A protein surface that mixes carboxylates with greasy side chains sets a binder two tasks at once: to cover the nonpolar patches, and to avoid burying a charge without a partner. The largely helical site considered here is such a surface. It belongs to a bacterial protein containing a lysozyme inhibitor LprI N-terminal domain, and the binder is a nanobody. Every structure and outcome described is a computational prediction, and none comes from an assay.

The target sequence is: MQQLESLYRQGYQSEVVDRTLEKMIALENAQTRRELEIIEADLQVYERQYQMTSRDFQERFHDGELGDGADYFEWSALCDMAQILRERLHALQSER

The starting nanobody is: EVQLVESGGGLVQAGGSLRLSCVASGITNFYLVQAWYRQPPGNERDWVATIGAGSIYYADSVKGRFTVSRDNAKNTLYLQMNSLEPEDTATYYCWDRLRKIWGQGTLVTVSS

The two are predicted to dock like this:
């Protein structure tokens, strides 16, 4: 009985499932854009504070030139997250 | 309202272990960038560890002894502390970088 109801509902709701998926993708895209904007603003604050681009920072940080500081580790983590979110936005746009 | 609540602190002998938890309430995306800090009695707050999406960094003084992990489904950040030393005595705080909020802290006391 439950298996038959499940098959019925899957077939009956095919177009609803498609529209729901489209809405979910749009919400995920908007969330990712908001998060990226916050992180990129924070990266610019670090760039002004240390008078260095995040690209130059990453190179010097990974070469060990900057020492150990909480700011530097947070800055590096934010750079990595920004890249992940940029890649996520690209993937979400491609799924259309 | 968003809050971070640490727990798991207590009194432990040198060489012992503790596991701290930081539970976020009112948050649905507790997975971006979080950190642990600690404040020894009478001292400034010191960085302990940072966890991002694909990277984890530790202060030299805890490297190899402490491990950070995260359970995004439970909105919980963990700090596993092994081989504890009296110098690890501090109030431990979690930090959410995206929202710029601190927890209230949990006291860890390591006796010799």
């Amino acid at each position: 009985m439950q298996q038959l109801e499940s098959l019925y509902r899957q077939g009956y709701q095919s177009e609803v499932v498609d529209r729901t998926l489209e809405k979910m993708i749009a919400l995920e895209n908007a969330q990712t854009r908001r998060e990226l904007e916050i992180i990129e603003a924070d990266l610019q604050v670090y760039e002004r504070q240390y008078q260095m681009t995040s690209r130059d920072f990453q190179e010097r940080f990974h070469d060990g030139e900057l020492g150990d500081g909480a700011d530097y580790f947070e800055w590096s983590a934010l750079c990595d997250m920004a890249q992940i979110l940029r890649e996520r936005l690209h993937a979400l746009q491609s799924e259309r | 309202e968003v809050q971070l609540v640490e727990s798991g602190g207590g009194l432990v002998q040198a060489g012992g272990s503790l596991r701290l938890s930081c539970v976020a309430s009112g948050i649905t995306n507790f997975y971006l960038v979080q950190a642990w800090y600690r404040q020894p009695p009478g001292n400034e707050r010191d960085w302990v560890a940072t966890i991002g999406a694909g990277s984890i960094y530790y202060a030299d003084s805890v490297k190899g002894r402490f491990t950070v992990s995260r359970d995004n489904a439970k909105n919980t950040l963990y700090l596993q502390m092994n081989s504890l030393e009296p110098e690890d005595t501090a109030t431990y705080y979690c930090w959410d970088r995206l929202r710029k909020i601190w927890g209230q802290g949990t006291l860890v006391t390591v006796s010799s």

Numbering runs sequentially along each chain and follows no antibody scheme. In the starting model, the binder's CDR1 meets the target's Glu35, Ala77 and Met81, its CDR2 reaches Phe61, Phe73, Ser76 and Ile84, and its CDR3 lies against Ile38, Asp42, Glu74 and Leu78. Each mutant is made from the running best, initially the starting design, and compared with it. The residues changed are always the binder's.

The first mutant has histidine in place of Tyr31 and isoleucine in place of Leu32, both in CDR1, with isoleucine in place of Gly52 in CDR2. The predicted binding call is a loss. Beforehand, Leu32 rests on the target's Met81, Tyr31 grazes Met81 and Arg88, and Gly52 has no consistent partner. The mutant cannot be placed reliably on the target, so no single change can be blamed.

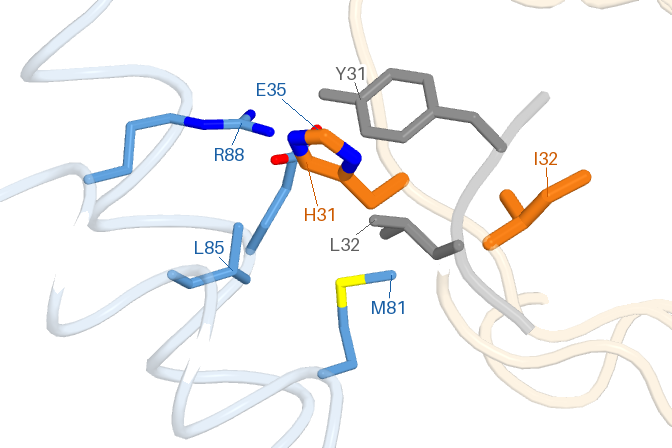
Histidine 31 and isoleucine 32 laid onto the earlier pose near Glu35, Met81, Leu85 and Arg88, with old side chains gray, new ones orange and target residues blue. Each close-up shows one of several predicted models, with close polar atoms joined by dashes; the text follows the consensus of the predictions, so the two can differ.

Carrying leucine in place of Tyr57 in CDR2, the binder is predicted to bind worse than the running best. The tyrosine lies against the target's Phe61, Phe73 and Ser76 and hydrogen-bonds to the serine. With leucine, no dependable pose emerges. Leucine is hydrophobic but has neither a flat ring nor a hydroxyl, so greasiness alone appears insufficient.

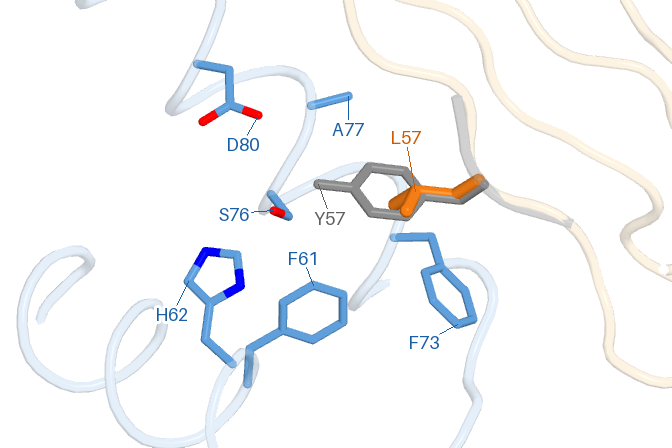
Leucine in place of Tyr57, laid onto the earlier pose near the target's Phe61, Phe73 and Ser76.

Introduced into the running best, histidine in place of Tyr57 produces no net change in predicted binding. The imidazole keeps both target phenylalanines but gives up Ser76. Elsewhere, the binder's Tyr37 gains a hydrogen bond to the target's Glu74, while its Arg97 stops packing against that residue. Set beside leucine, this suggests that the ring matters more than the hydroxyl. Tyrosine stays.

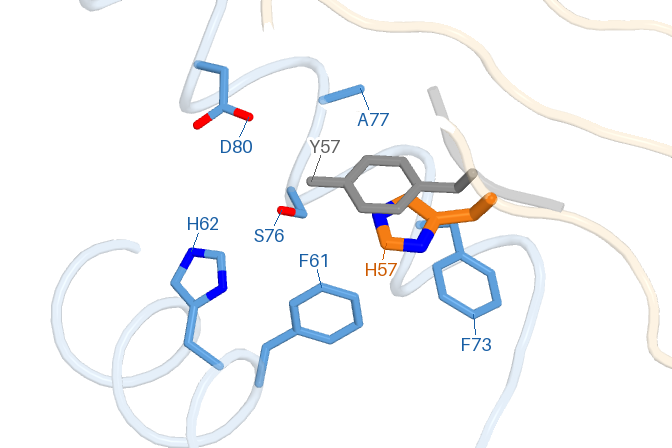
Histidine in place of Tyr57, with the target's Phe61, Phe73 and Ser76.

Tyrosine in place of Lys100 in CDR3 is computed to be binding-neutral. A salt bridge to the target's Asp42 becomes a hydrogen bond to the same carboxylate, so a neutral donor seems to serve about as well as a cation. Lysine is kept.

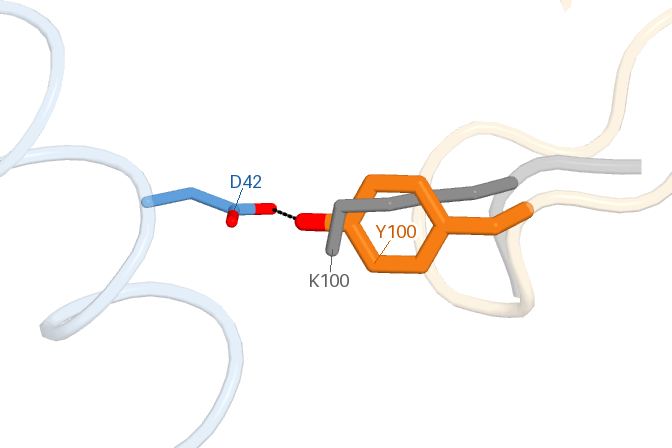
Tyrosine in place of Lys100, with the target's Asp42.

A mutant with lysine in place of Asn29 in CDR1 and leucine in place of Tyr57 is set against the running best, and its predicted binding is inferior. Asn29 had hydrogen-bonded to the target's Glu35, which a lysine might also pair with, but the modelling settles on no clear arrangement. The leucine does this by itself, so all that can be said of the lysine is that it provides no rescue.

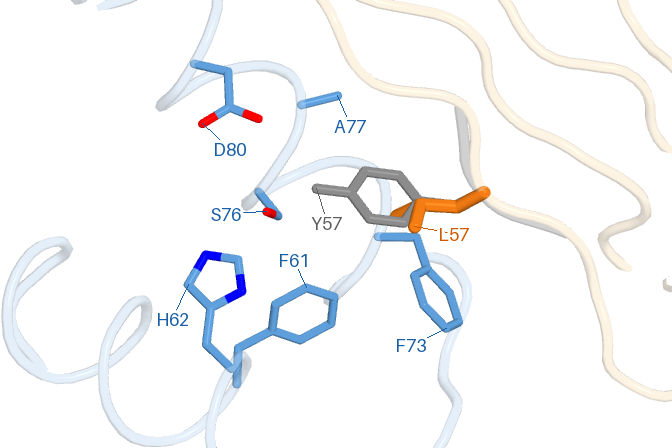
Leucine in place of Tyr57, laid onto the earlier pose beside the target's Phe61, Phe73 and Ser76.

For serine in place of Gly52, the predicted binding call is no change. The small side chain reaches the target's Ala77, where glycine made no lasting contact, while the binder's Arg97 loses its packing against Glu74. The two effects may offset each other, and glycine remains.

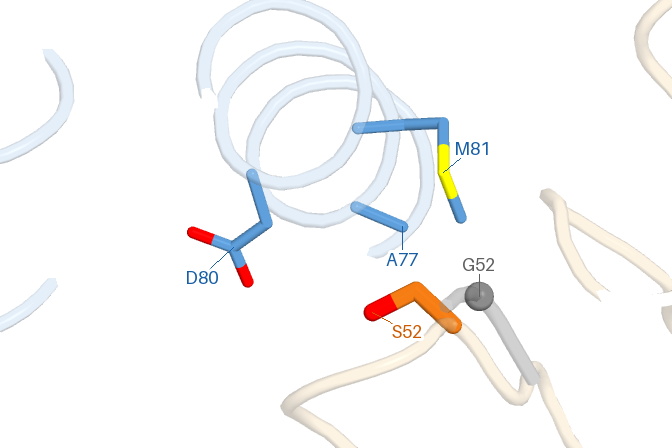
Serine in place of Gly52, with the target's Ala77, Asp80 and Met81.

Carrying arginine in place of Ala53 and threonine in place of Ile56, both in CDR2, the binder is expected to bind worse than the running best. Ala53 had touched the target's Ile84, whereas Ile56 had no regular partner. The mutant's position is uncertain. A long, charged side chain may be a poor match for that nonpolar spot, though the threonine could also contribute.

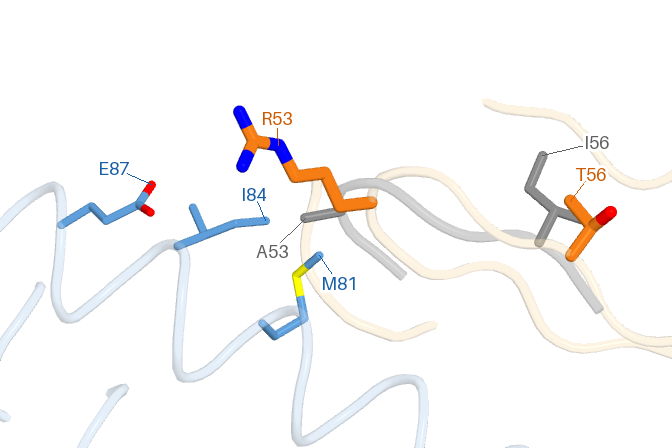
Arginine 53 and threonine 56, with the target's Met81, Ile84 and Glu87.

Introduced together, proline in place of Ala53 and phenylalanine in place of Leu98 in CDR3 produce a predicted gain in binding. Proline extends the alanine's contact with the target's Ile84 to Asp80 and Met81. Phenylalanine keeps the leucine's Ile38 and also covers Glu35, Ile39 and Met81. Both plausibly bury more nonpolar surface, although their shares cannot be separated. This mutant becomes the running best.

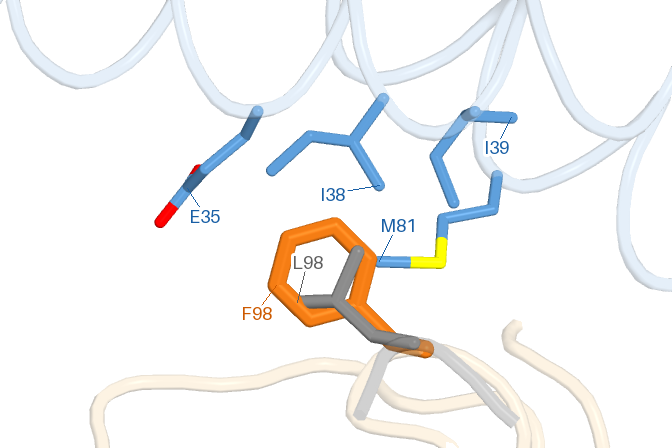
Phenylalanine in place of Leu98, with the target's Glu35, Ile38, Ile39 and Met81.

Glutamine in place of Tyr31 is a predicted loss for binding. In the running best, the tyrosine now leans on the target's Met81 and Leu85 and hydrogen-bonds to Arg88. Glutamine holds none of these contacts, and the likely cost is that CDR1 covers less of this patch with nothing to compensate.

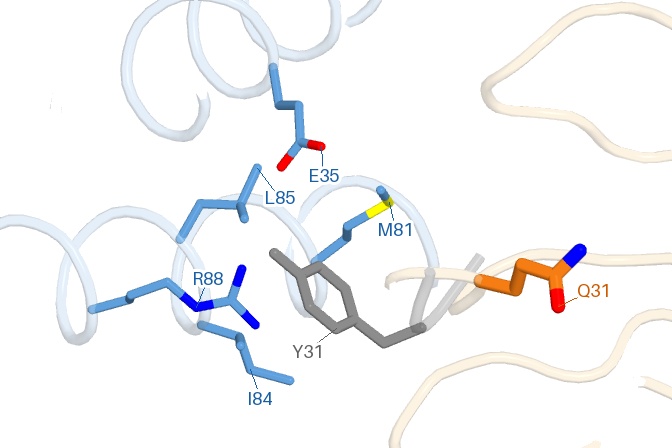
Glutamine in place of Tyr31, with the target's Met81, Leu85 and Arg88.

The next mutant has tryptophan in place of Phe30 in CDR1, lysine in place of Arg97 in CDR3 and isoleucine in place of Phe98, and its computed binding is inferior to the running best's. Neither residue at position 30 engages the target steadily, and lysine preserves the arginine's salt bridges to the target's Asp42 and Glu74. Isoleucine, however, retains only Ile39 from the phenylalanine's broad footprint, making it the likeliest cause, though it is not tested alone.

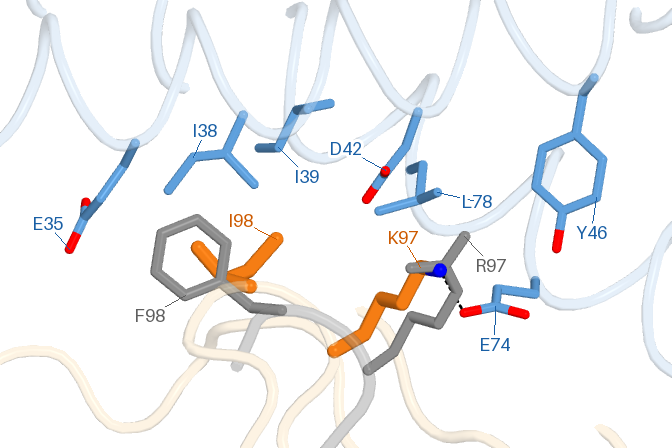
Lysine 97 and isoleucine 98, with the target's Glu35, Ile38, Ile39, Asp42, Glu74 and Leu78.

For aspartate in place of Tyr31 with glutamine in place of Arg97, the predicted binding call is a large loss. The tyrosine's ring leaves the target's Met81 and Leu85, the arginine's salt bridges to Asp42 and Glu74 are removed, and no credible pose results. The pair also makes the binder more negative opposite an acidic surface, but this mutant cannot show which change matters more.

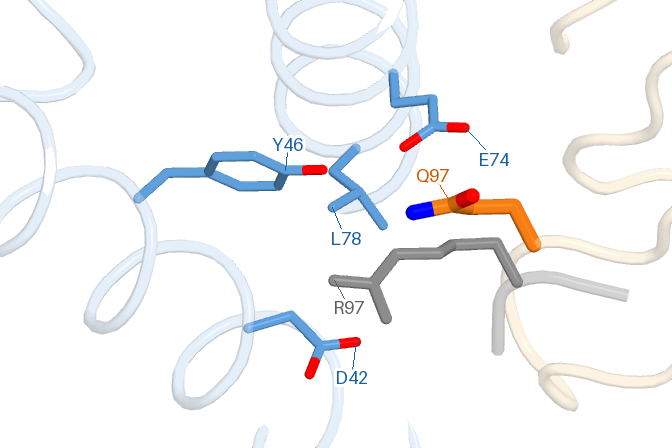
Glutamine in place of Arg97, with the target's Asp42, Tyr46, Glu74 and Leu78.

Carrying asparagine in place of Ser55 in CDR2, the binder is modelled as binding worse than the running best. Serine only brushes the target's Asp80, whereas asparagine hydrogen-bonds to it. The contacts do not explain the loss, and an added hydrogen bond evidently guarantees no improvement.

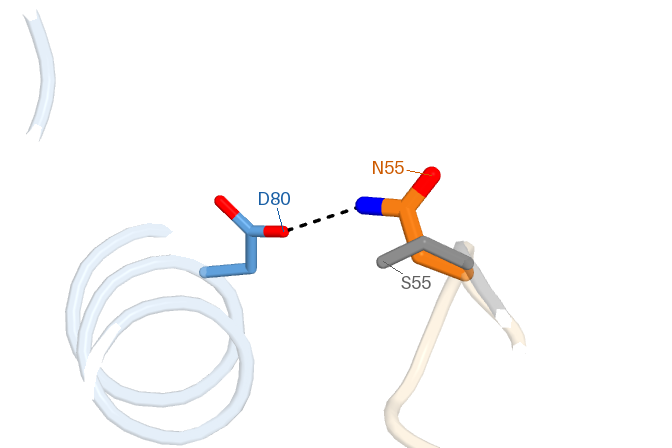
Asparagine in place of Ser55, with the target's Asp80.

Introduced into the running best, arginine in place of Gly54 in CDR2 produces a gain in predicted binding. Glycine offered the target no stable contact, while arginine lies along its Asp80 and forms a salt bridge with it. Since the change stands alone, the credit is its own, and charge pairing is the probable reason. It is carried forward.

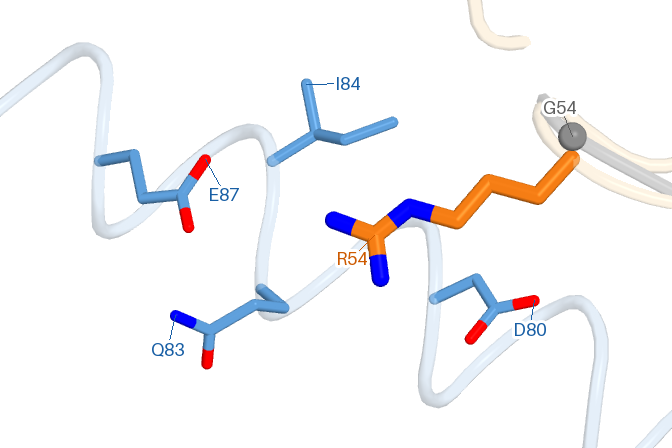
Arginine in place of Gly54, with the target's Asp80, Gln83, Ile84 and Glu87.

Tryptophan in place of Leu32 is predicted to be binding-neutral. Leucine by now only skims the target's Met81, and the indole settles against both Met81 and Leu85. Meanwhile the binder's Arg54 exchanges its Asp80 salt bridge for a hydrogen bond to Gln83 and contact with Ile84, which may cancel the benefit. Leucine is retained.

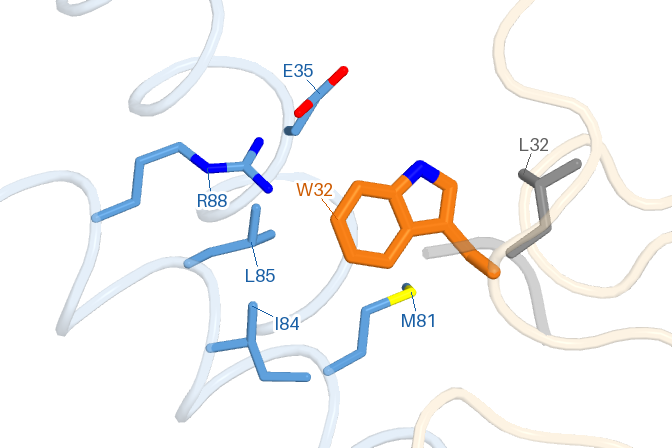
Tryptophan in place of Leu32, with the target's Glu35, Met81 and Leu85.

The mutant with aspartate in place of Pro53 is set against the running best, and its modelled binding proves inferior. Of the proline's partners on the target, Ile84 remains while Asp80 and Met81 are lost. The binder's Arg54 also leaves Asp80 and its Tyr31 stops packing against Arg88, although its Ser55 gains a hydrogen bond to Asp80 and its Tyr57 gains contact with Ser76. A carboxylate probably sits badly beside both nonpolar residues and another acid.

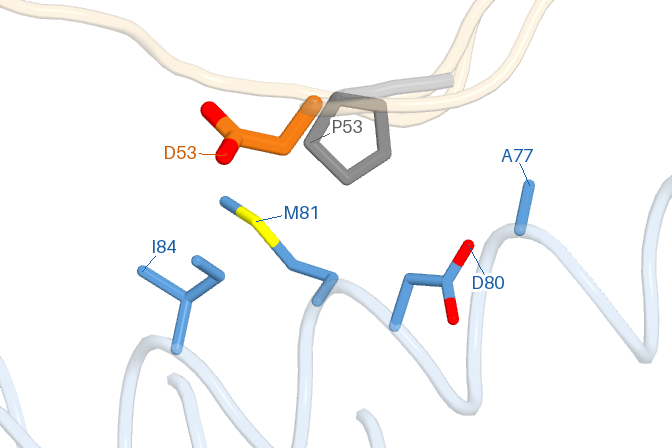
Aspartate in place of Pro53, with the target's Asp80, Met81 and Ile84.

For histidine in place of Arg54 with asparagine in place of Trp95 in CDR3, the computed binding call is a large loss. No trustworthy complex is obtained. Histidine, mostly uncharged at neutral pH, is a poor substitute in the salt bridge to the target's Asp80. Trp95 hardly reaches the target's Glu74 but might support its own loop, so either change could be responsible.

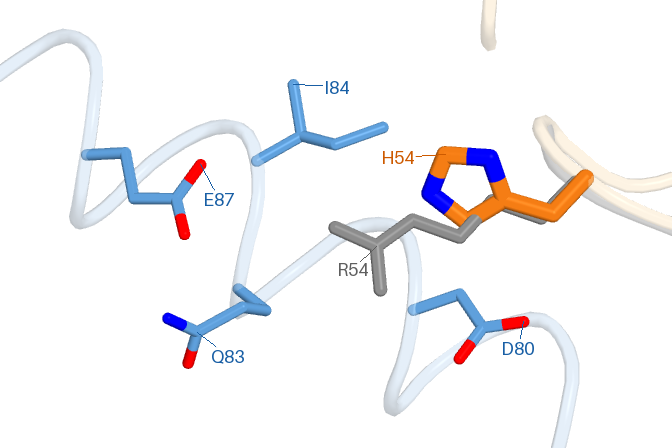
Histidine in place of Arg54, with the target's Asp80, Gln83, Ile84 and Glu87.

Carrying tryptophan in place of Tyr31, tyrosine in place of Leu32 and glutamine in place of Arg97, the binder is predicted to bind better than the running best. At this stage Tyr31 hydrogen-bonds to the target's Glu35 and lies against Glu35, Met81, Leu85 and Arg88. Tryptophan keeps no lasting contact, but the new Tyr32 takes over the hydrogen bond and the packing against Glu35 and Met81. Glutamine trades both salt bridges for a hydrogen bond to the target's Asp42 while staying against Glu74 and Leu78, and the binder's Arg54 adds a hydrogen bond to Gln83.

No change is isolated, but the handover to Tyr32 may explain why Tyr31 can be spared here. Glutamine 97 is also tolerated in this setting, which casts suspicion on aspartate 31 in the earlier pairing. All three changes enter the running best.

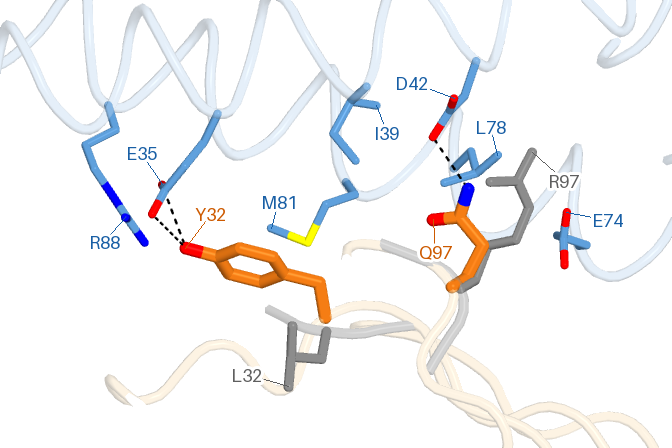
Tyrosine 32 and glutamine 97, with the target's Glu35, Asp42, Glu74, Leu78 and Met81.

Introduced together, asparagine in place of Thr50 in CDR2 and histidine in place of Arg54 produce a large predicted loss in binding. Position 50 stays at the fringe of the interface, near the target's Glu74 and now Phe73. Histidine abandons Asp80 and Gln83 and touches only Ile84. The binder's Gln97 also loses its bond to Asp42, while its Tyr37 gains one to Glu74. Both mutants with histidine 54 fare much worse, which implicates removal of the arginine, although each has a second change.

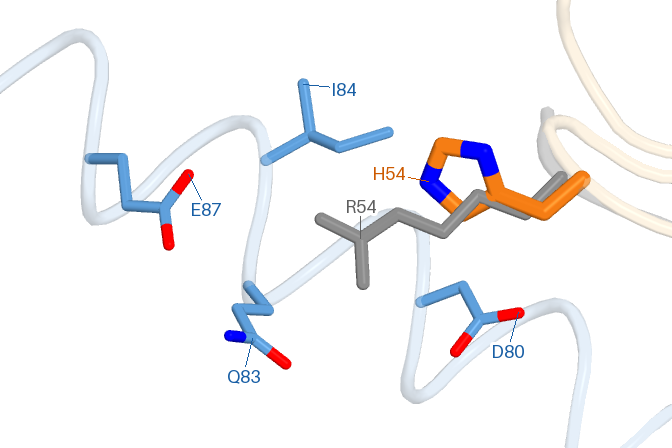
Histidine in place of Arg54, beside the target's Asp80, Gln83 and Ile84.

Phenylalanine in place of Tyr57 is expected to be binding-neutral. The ring stays against the target's Phe61 and Phe73, and only the hydrogen bond to Ser76 disappears. As with histidine, the ring appears to be what counts. Tyrosine is left in place.

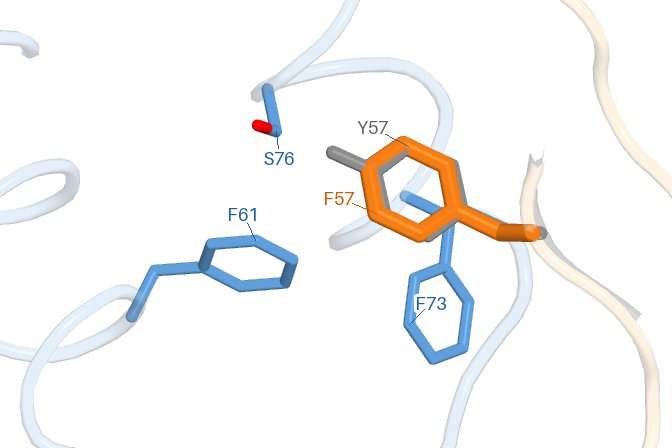
Phenylalanine in place of Tyr57, with the target's Phe61, Phe73 and Ser76.

The best design overall carries Trp31, Tyr32, Pro53, Arg54, Gln97 and Phe98. It is predicted to bind far better than the start, with a confidently modelled interface.

Its sequence is: EVQLVESGGGLVQAGGSLRLSCVASGITNFWYVQAWYRQPPGNERDWVATIGPRSIYYADSVKGRFTVSRDNAKNTLYLQMNSLEPEDTATYYCWDQFRKIWGQGTLVTVSS

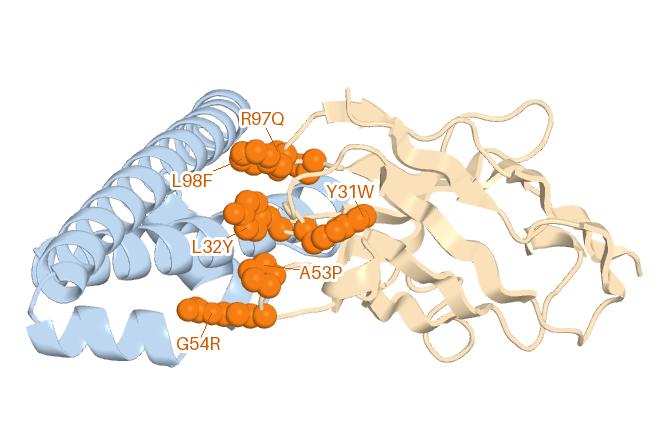
The final complex, with the target pale blue, the binder pale orange and side chains that differ from the start as orange spheres.

The predictions favor a binder that covers this target's nonpolar patches with rings and meets its acids with well-placed donors. Position 57 wants an aromatic ring against the target's Phe61 and Phe73, with the hydroxyl optional. Phenylalanine at 98 suits the target's Ile38 and Ile39, and compact, uncharged proline at 53 suits Met81 and Ile84. CDR1 does best with a tyrosine reaching the target's Glu35 and Met81, finally supplied from position 32. The binder's Val33 and Trp47, never varied, complete the nonpolar contact at Ala77 and Leu78 and at Ala70 and Phe73, respectively.

Among the charges, arginine at 54, paired with the target's Asp80, has the clearest support. Near the target's Asp42, neutral donors at 97 or 100 can each stand in for a cation, though they are not tried together. The binder's Asp60 remains close to the target's Asp68, a possible repulsion left untested. The predictions argue against leucine at 57, aspartate at 53, asparagine at 55, and removal of Tyr31 with nothing to take over its contacts. On the less direct evidence of combined changes, they also disfavor arginine at 53, histidine at 54, aspartate at 31 and isoleucine at 98.